The target is the PID domain of SH2 domain-containing protein 5 from Pongo abelii.

Target sequence: AQYVGLLPCGRPGHPGERVAGAAAAVGAEDCPRRRAVILKFSLQGLKIYSGEGEVLLMAHALRRILYSTWCPADCQFAFVARNPRSPASKFFCHLFVGSQPGEVQILHLLLCRSFQLAY

Starting minibinder sequence: SEEEEIYVSLARDVLELFARTNPGRHRLSQIREKGRPIIHLEWIELSGNTYDFNFIVEKEDGEYFYYFEWRKRPN

Structure prediction before any mutation:
């Protein structure tokens, strides 16, 4: 998958609608370069590595991730999380682009399933 | 191990849900390669394209994780 960008999200709540709006805004303006990344999932959370898998770029404990969504038309996967160094009321949307819709659907389902088992 | 089986079960559930929501022919299987469980879905979509989706369960530094790889088979 390719990491596209980070966009502040004003309201946690309605997963599909809010993330889709944020994804459209990011795609239009905010990220001139996409990075290849590998997402590794565990019951402790999500870790995102460089495309070669050797450099940890970011990590989010599962409790900091509020929800995720996907959009098959744009092959987009996104999740909303609290930044560990930000006030608890600030949420950020992390946007990724896959090569085909099945890839992003699976990433979304994988995260959702992890929530079900952890909580 | 019990923890490994949790991750294998997660991967299988995800691929089974994917198969139920995406039309076509599906074959779900589980293999072990180099000590790692791999949960594989072969998906032949209605258009005729064939995809391989693999969930790999690994253990590194005492911690289990899984990640996803895929490819489209050439026609």
């Amino acid at each position: 998958a390719q990491y596209v960008g980070l966009l502040p999200c004003g309201r946690p709540g309605h997963p599909g609608e809010r993330v889709a709006g944020a994804a459209a805004a990011v795609g239009a303006e905010d990220c001139p370069r996409r990075r290849a990344v590998i997402l590794k999932f565990s019951l402790q959370g999500l870790k995102i590595y460089s495309g070669e898998g050797e450099v940890l770029l970011m990590a989010h404990a599962l409790r900091r991730i509020l929800y995720s969504t996907w959009c098959p038309a744009d092959c987009q996967f996104a999740f909303v999380a609290r930044n560990p160094r930000s006030p608890a009321s600030k949420f950020f949307c992390h946007l990724f682009v896959g090569s085909q819709p099945g890839e992003v659907q699976i990433l979304h389902l994988l995260l959702c399933r992890s929530f079900q088992l952890a909580y | 191990s019990e923890e490994e089986e949790i991750y294998v079960s997660l991967a299988r559930d995800v691929l089974e849900l994917f198969a139920r929501t995406n039309p076509g022919r599906h074959r779900l299987s589980q293999i072990r390669e180099k000590g790692r469980p791999i949960i594989h879905l072969e998906w032949i979509e209605l258009s005729g394209n064939t995809y391989d989706f693999n969930f790999i369960v690994e253990k590194e530094d005492g911690e289990y994780f899984y990640y996803f790889e895929w490819r489209k088979r050439p026609n």

All structures and binding outcomes here come from prediction, and none has been measured.

## Round 1: Y7F and L10I

The starting design is our first template, the best design so far. In its first helix, Y7 touches target S42 and L43 and hydrogen-bonds to the L43 backbone, while L10 lies against target R113 and L117. Per the model, binding after Y7F and L10I moves downward. No reliable complex emerges. The lost hydroxyl or isoleucine's branching could be responsible, and neither mutation is kept.

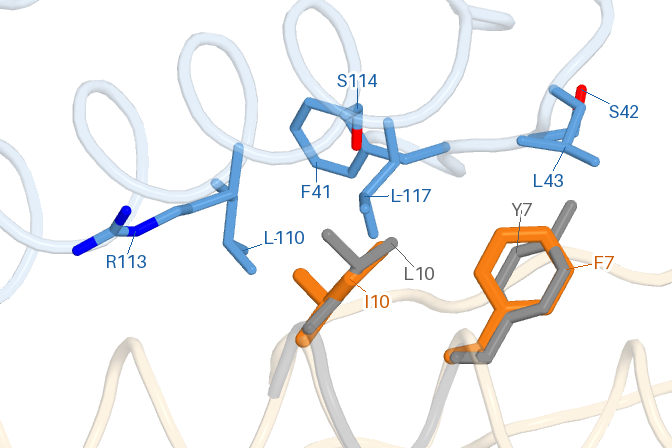
Y7F and L10I near target S42, L43, R113 and L117, with old side chains gray, new ones orange and target residues blue. Each close-up shows one of several predicted models, with close polar atoms joined by dashes; the discussion ignores those that don't recur across predictions.

## Round 2: Y67F and W70L

On binder strand 4, Y67 touches target K40, and W70 covers target S99, Q100 and E103, hydrogen-bonding to the last. Together, Y67F and W70L are predicted to be neutral for binding. F67 adds target I38, while L70 loses S99 and the hydrogen bond, so the effects may cancel. The template stays.

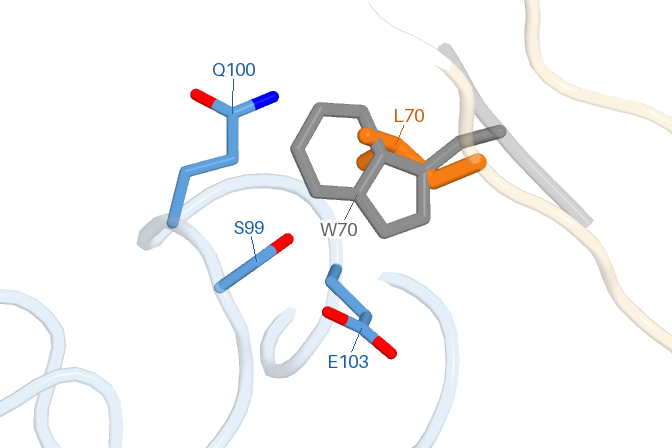
W70L beside target S99, Q100 and E103.

## Round 3: W70M

W70M alone replaces the tryptophan lying over target S99, Q100 and E103. Predicted binding holds, and the template is unchanged. M70 touches only Q100, which suggests that the hydrogen bond to E103 is dispensable.

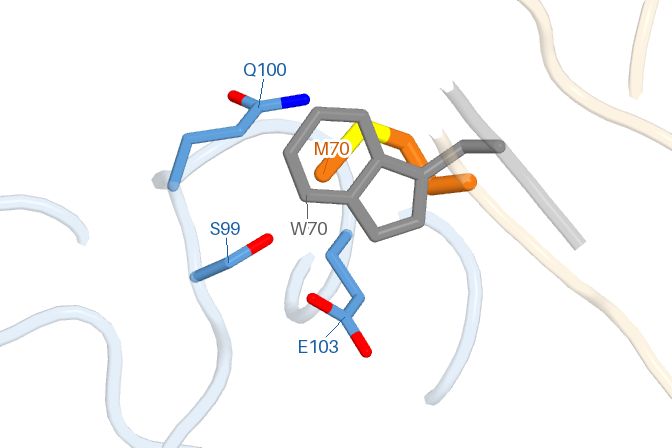
W70M beside target S99, Q100 and E103.

## Round 4: V14I and W70F

The binder's helical V14 meets target L109, L110 and R113, and W70 again starts against target S99, Q100 and E103. With V14I and W70F, computed affinity holds. I14 keeps valine's partners and F70 touches only Q100. Binder F68 gains target L107 and L110, but salt bridges to target R113 and K47 disappear, perhaps offsetting this. Neither mutation is kept.

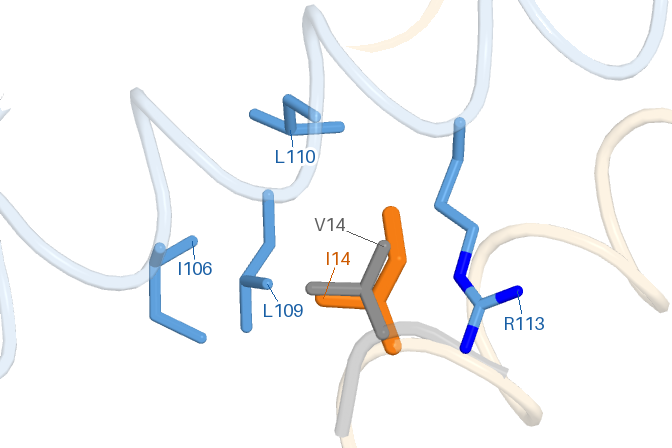
V14I among target I106, L109, L110 and R113.

## Round 5: W70F

Now W70F comes alone, shrinking the ring against target S99, Q100 and E103. Modelled binding moves upward, and W70F enters the template. F70 touches Q100 and E103, and binder F68 again reaches target L107 and L110, although binder D13 loses its salt bridge to target R113. The smaller ring may let the strand settle closer. By comparison, V14I appears to cancel this gain in round 4.

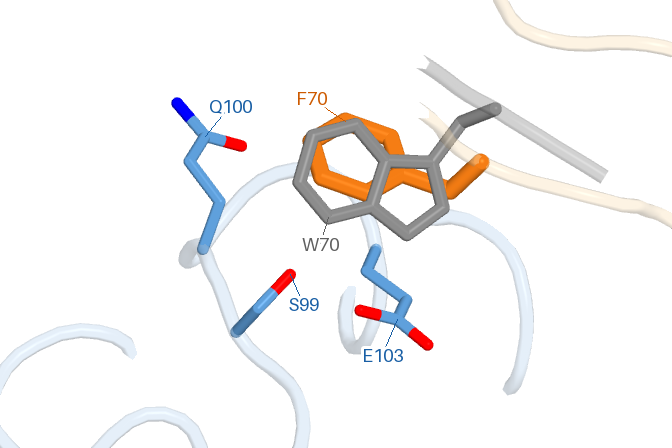
W70F beside target S99, Q100 and E103.

## Round 6: L10Y

L10Y replaces the helical leucine resting on target R113 and L117. The mutation is predicted to be strongly detrimental to binding and is dropped. The model gives no dependable complex to inspect, but a rigid ring with a polar tip may fit poorly here.

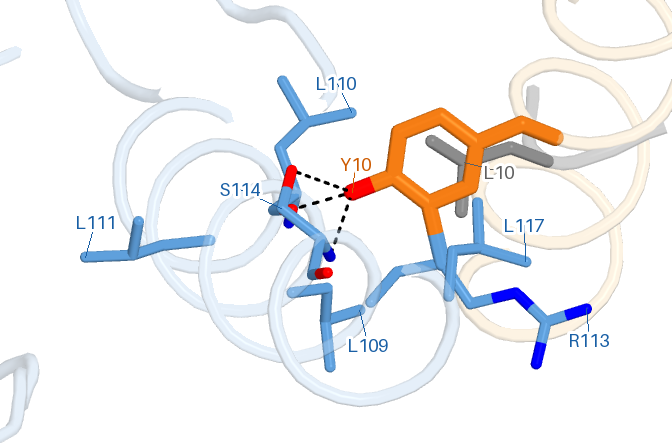
L10Y near target L110, R113, S114 and L117.

## Round 7: I6Y and F18L

In the binder helix, I6 grazes target L43 and L117, while F18 lies on target G102, Q105 and I106. Predicted binding with I6Y and F18L worsens sharply, so the template stays. The binder cannot be placed with confidence. Crowding at position 6 and lost packing at position 18 are both plausible causes.

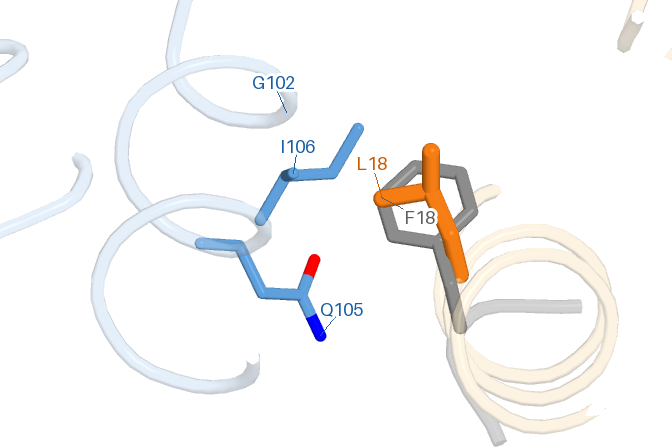
F18L beside target G102, Q105 and I106.

## Round 8: V14M and Y66L

Binder V14 touches target L109, L110 and R113. On strand 4, Y66 shares a backbone hydrogen bond with target F41, contacts F41 and L110, and hydrogen-bonds to target S114. After V14M and Y66L, expected affinity holds, and neither is kept. M14 retains valine's contacts, while L66 keeps only the backbone bond. The tyrosine side chain thus seems replaceable.

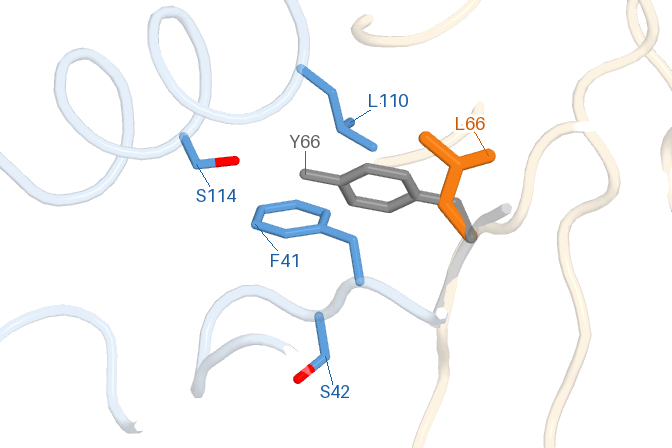
Y66L near target F41, S42, L110 and S114.

## Round 9: V14R and Y67E

V14R puts a charge at the helix position facing target L109, L110 and R113, and Y67E replaces the strand tyrosine touching target K40. Per the model, binding falls steeply, and both are dropped. No trustworthy complex results. Arginine probably suits neither the leucines nor the like-charged R113, though its effect is not isolated.

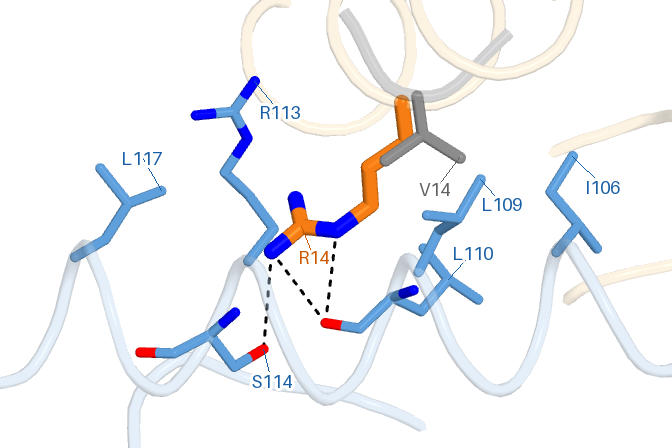
V14R among target I106, L109, L110 and R113.

## Round 10: N22T and Y67K

N22, in a binder loop, hydrogen-bonds to target Q105, and binder Y67 rests on target K40. N22T with Y67K is predicted to be neutral for binding, leaving the template unchanged. T22 only brushes Q105, and K67 finds no lasting partner, so neither original contact appears essential.

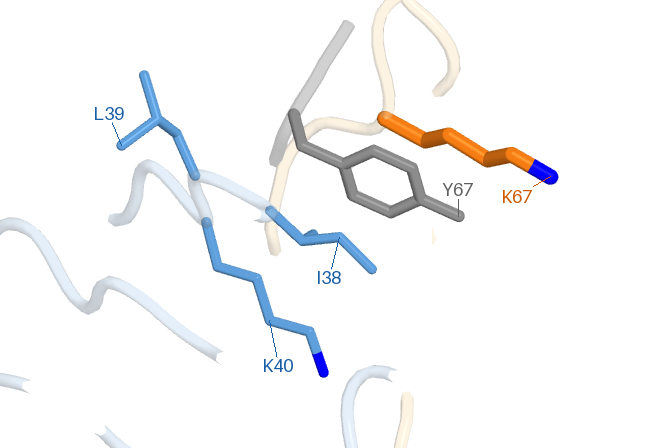
Y67K beside target I38, L39 and K40.

## Round 11: Y66L and F70M

On strand 4, binder Y66 contacts target F41, L110 and S114, and F70 contacts target Q100 and E103. Predicted binding with Y66L and F70M improves greatly, and both join the template. L66 keeps the F41 backbone bond and touches L110, while M70 touches only Q100. Binder L10 gains target L110 and V14 gains target I106, while F68 loses target L107 and L110.

Slimmer strand residues may let the binder helix sit closer. Credit belongs to the pair, since each new residue has already appeared in a neutral variant.

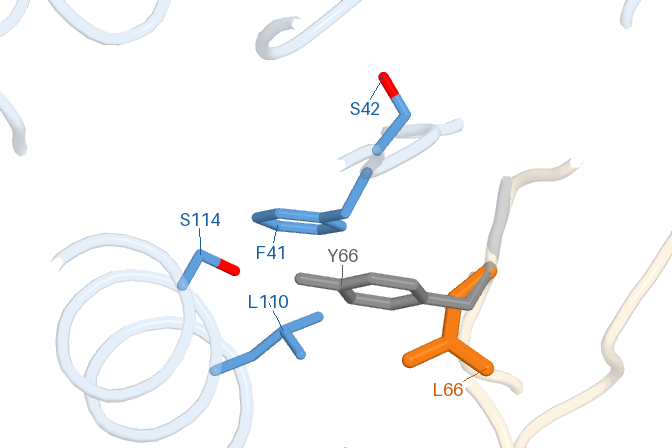
Y66L near target F41, S42, L110 and S114.

## Round 12: I6M and L66Y

Binder I6 scarcely reaches target L43, while L66 pairs with the target F41 backbone and touches L110. As a result of I6M and L66Y, computed affinity decreases greatly, so the template stays. M6 contacts target L43 and L117, and Y66 hydrogen-bonds to target S114 and the L110 backbone. However, binder Y7 loses its packing against target S42 and L43, and binder L10 leaves L110. The new contacts may displace more useful ones.

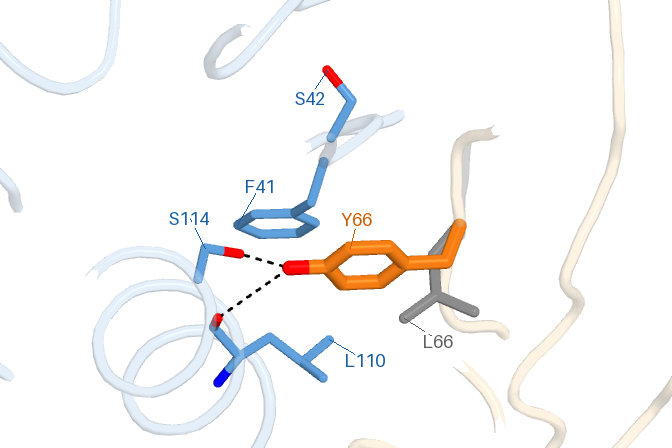
L66Y near target F41, S42, L110 and S114.

## Round 13: L10F and F65E

Binder L10 now touches target L110, R113 and L117, and F65 on strand 4 lies against target K40. Modelled binding after L10F and F65E moves downward, and neither is kept. F10 adds target S114 and E65 forms a salt bridge with target K47, but binder V14 loses target I106 and L109. The ring may prop the helix away from this hydrophobic surface.

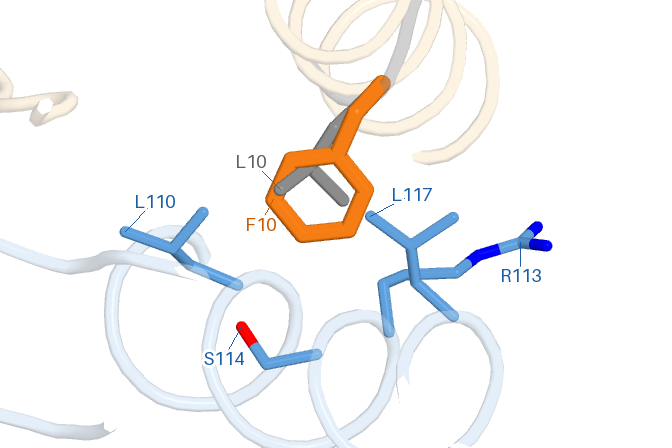
L10F beside target L110, R113, S114 and L117.

## Round 14: L10M and F68L

Binder L10 again starts on target L110, R113 and L117, while F68 on strand 4 touches target E103 and I106. L10M with F68L is predicted to be slightly beneficial for binding, and both enter the template. M10 keeps leucine's partners, and L68 trades E103 for target L107. That more hydrophobic pairing may help, as may methionine's flexibility.

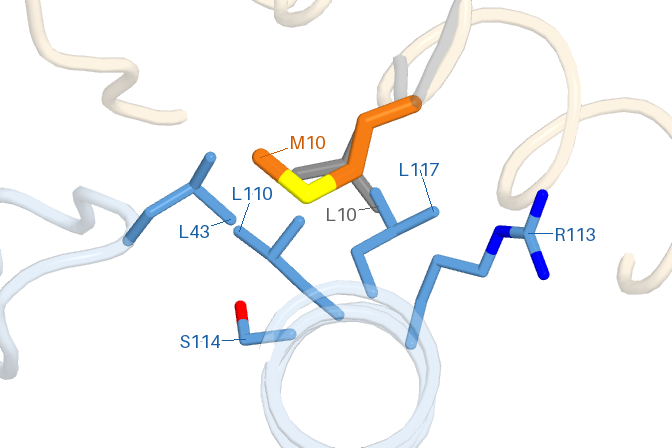
L10M near target L43, L110, R113 and L117.

## Round 15: F18T and L66Y

Binder F18 covers target G102, Q105 and I106, and L66 meets target L110 and the F41 backbone. Predicted binding with F18T and L66Y holds, and the template stays. T18 loses G102, while Y66 leaves L110, packs against target F41 and S42, and hydrogen-bonds to target S114. The contacts do not explain why this pair fares so differently from that of round 12.

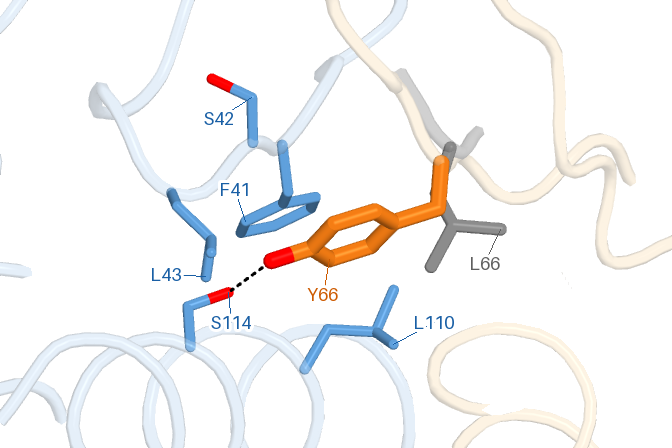
L66Y near target F41, S42, L110 and S114.

## Round 16: Y7H and F18Q

Binder Y7 touches target S42 and hydrogen-bonds to the L43 backbone, and F18 covers target G102, Q105 and I106. As a result of Y7H and F18Q, expected affinity decreases sharply, and both are dropped. H7 touches L43 without the hydrogen bond, and Q18 retains only I106. The helix probably loosens at both ends.

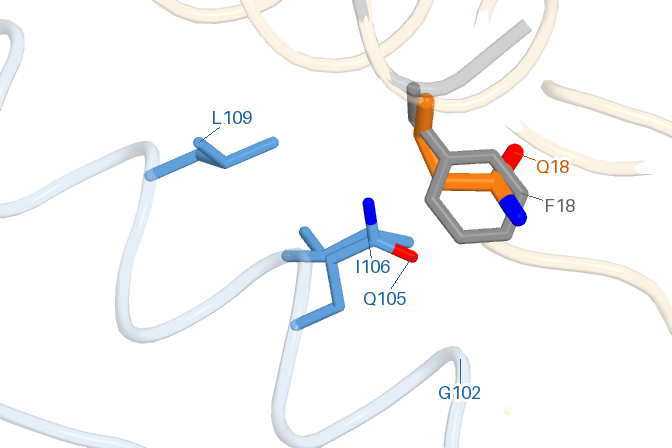
F18Q beside target G102, Q105, I106 and L109.

## Round 17: T21E and F53I

The binder's helical T21 hydrogen-bonds to target Q105, and F53 on strand 3 spans target Q100, G102, E103 and I106. Per the model, binding after T21E and F53I declines, so the template stays. E21 hardly reaches Q105, binder N22 also loses its bond there, and I53 keeps only I106. Lost hydrogen bonds and reduced coverage may both contribute.

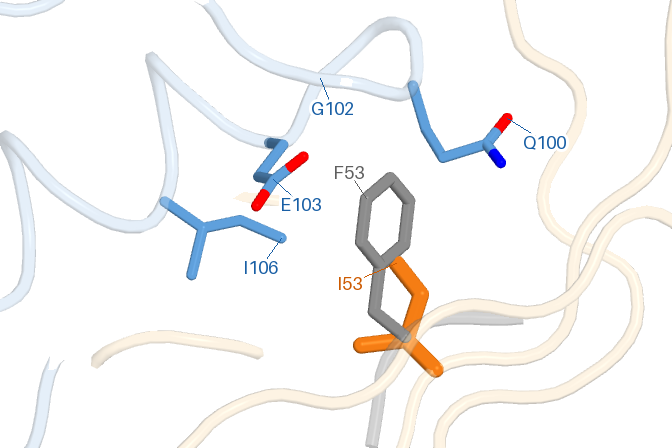
F53I beside target Q100, G102, E103 and I106.

## Round 18: F18V and F65D

Binder F18 lies on target G102, Q105 and I106, and F65 on target K40. F18V with F65D is predicted to be detrimental to binding, and neither is kept. D65 still touches K40, but V18 and binder F53 both lose G102, and binder E63 loses its salt bridge to target K47. The smaller side chains may cover too little surface.

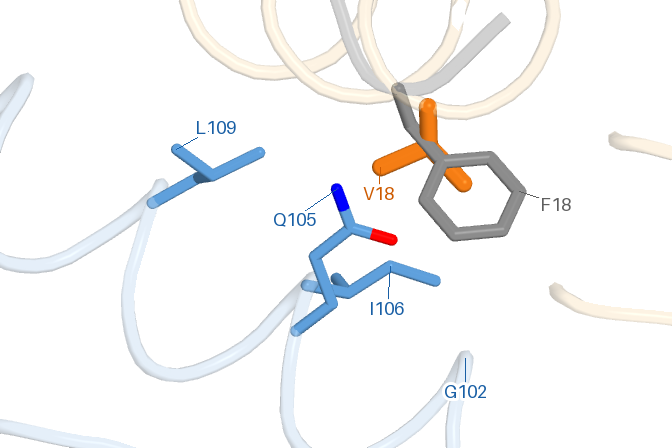
F18V beside target G102, Q105, I106 and L109.

## What the predictions favor

The best design overall is the round 14 template. It carries L10M, Y66L, F68L and W70M, and is predicted to bind far better than the start.

Final sequence: SEEEEIYVSMARDVLELFARTNPGRHRLSQIREKGRPIIHLEWIELSGNTYDFNFIVEKEDGEYFLYLEMRKRPN

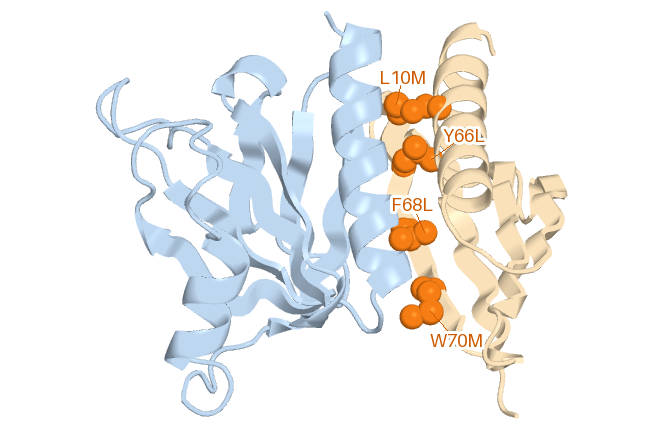
The final complex, with the target pale blue, the binder pale orange and side chains that differ from the start as orange spheres.

The predictions favor hydrophobic cover for the target helix around I106, L107, L109 and L110. The binder helix supplies it with methionine or leucine at 10, valine at 14 and phenylalanine at 18, supported by F53 and F55 on strand 3. Strand 4 does best with leucines at 66 and 68 and methionine at 70 in combination, with the backbone at 66 bonded to target F41.

Around this core, the favored design has hydrogen bonds from Y7 to the target L43 backbone and from T21 and N22 to target Q105. Binder D13, E60 and E63 form salt bridges with target R113, K40 and K47, respectively.

The clearest thing to avoid is tyrosine at binder position 10. On the weaker evidence of paired mutations, the predictions also disfavor phenylalanine at 10, arginine at 14, acidic residues at 65, replacing Y7 or F53, and most of the smaller residues tried at 18.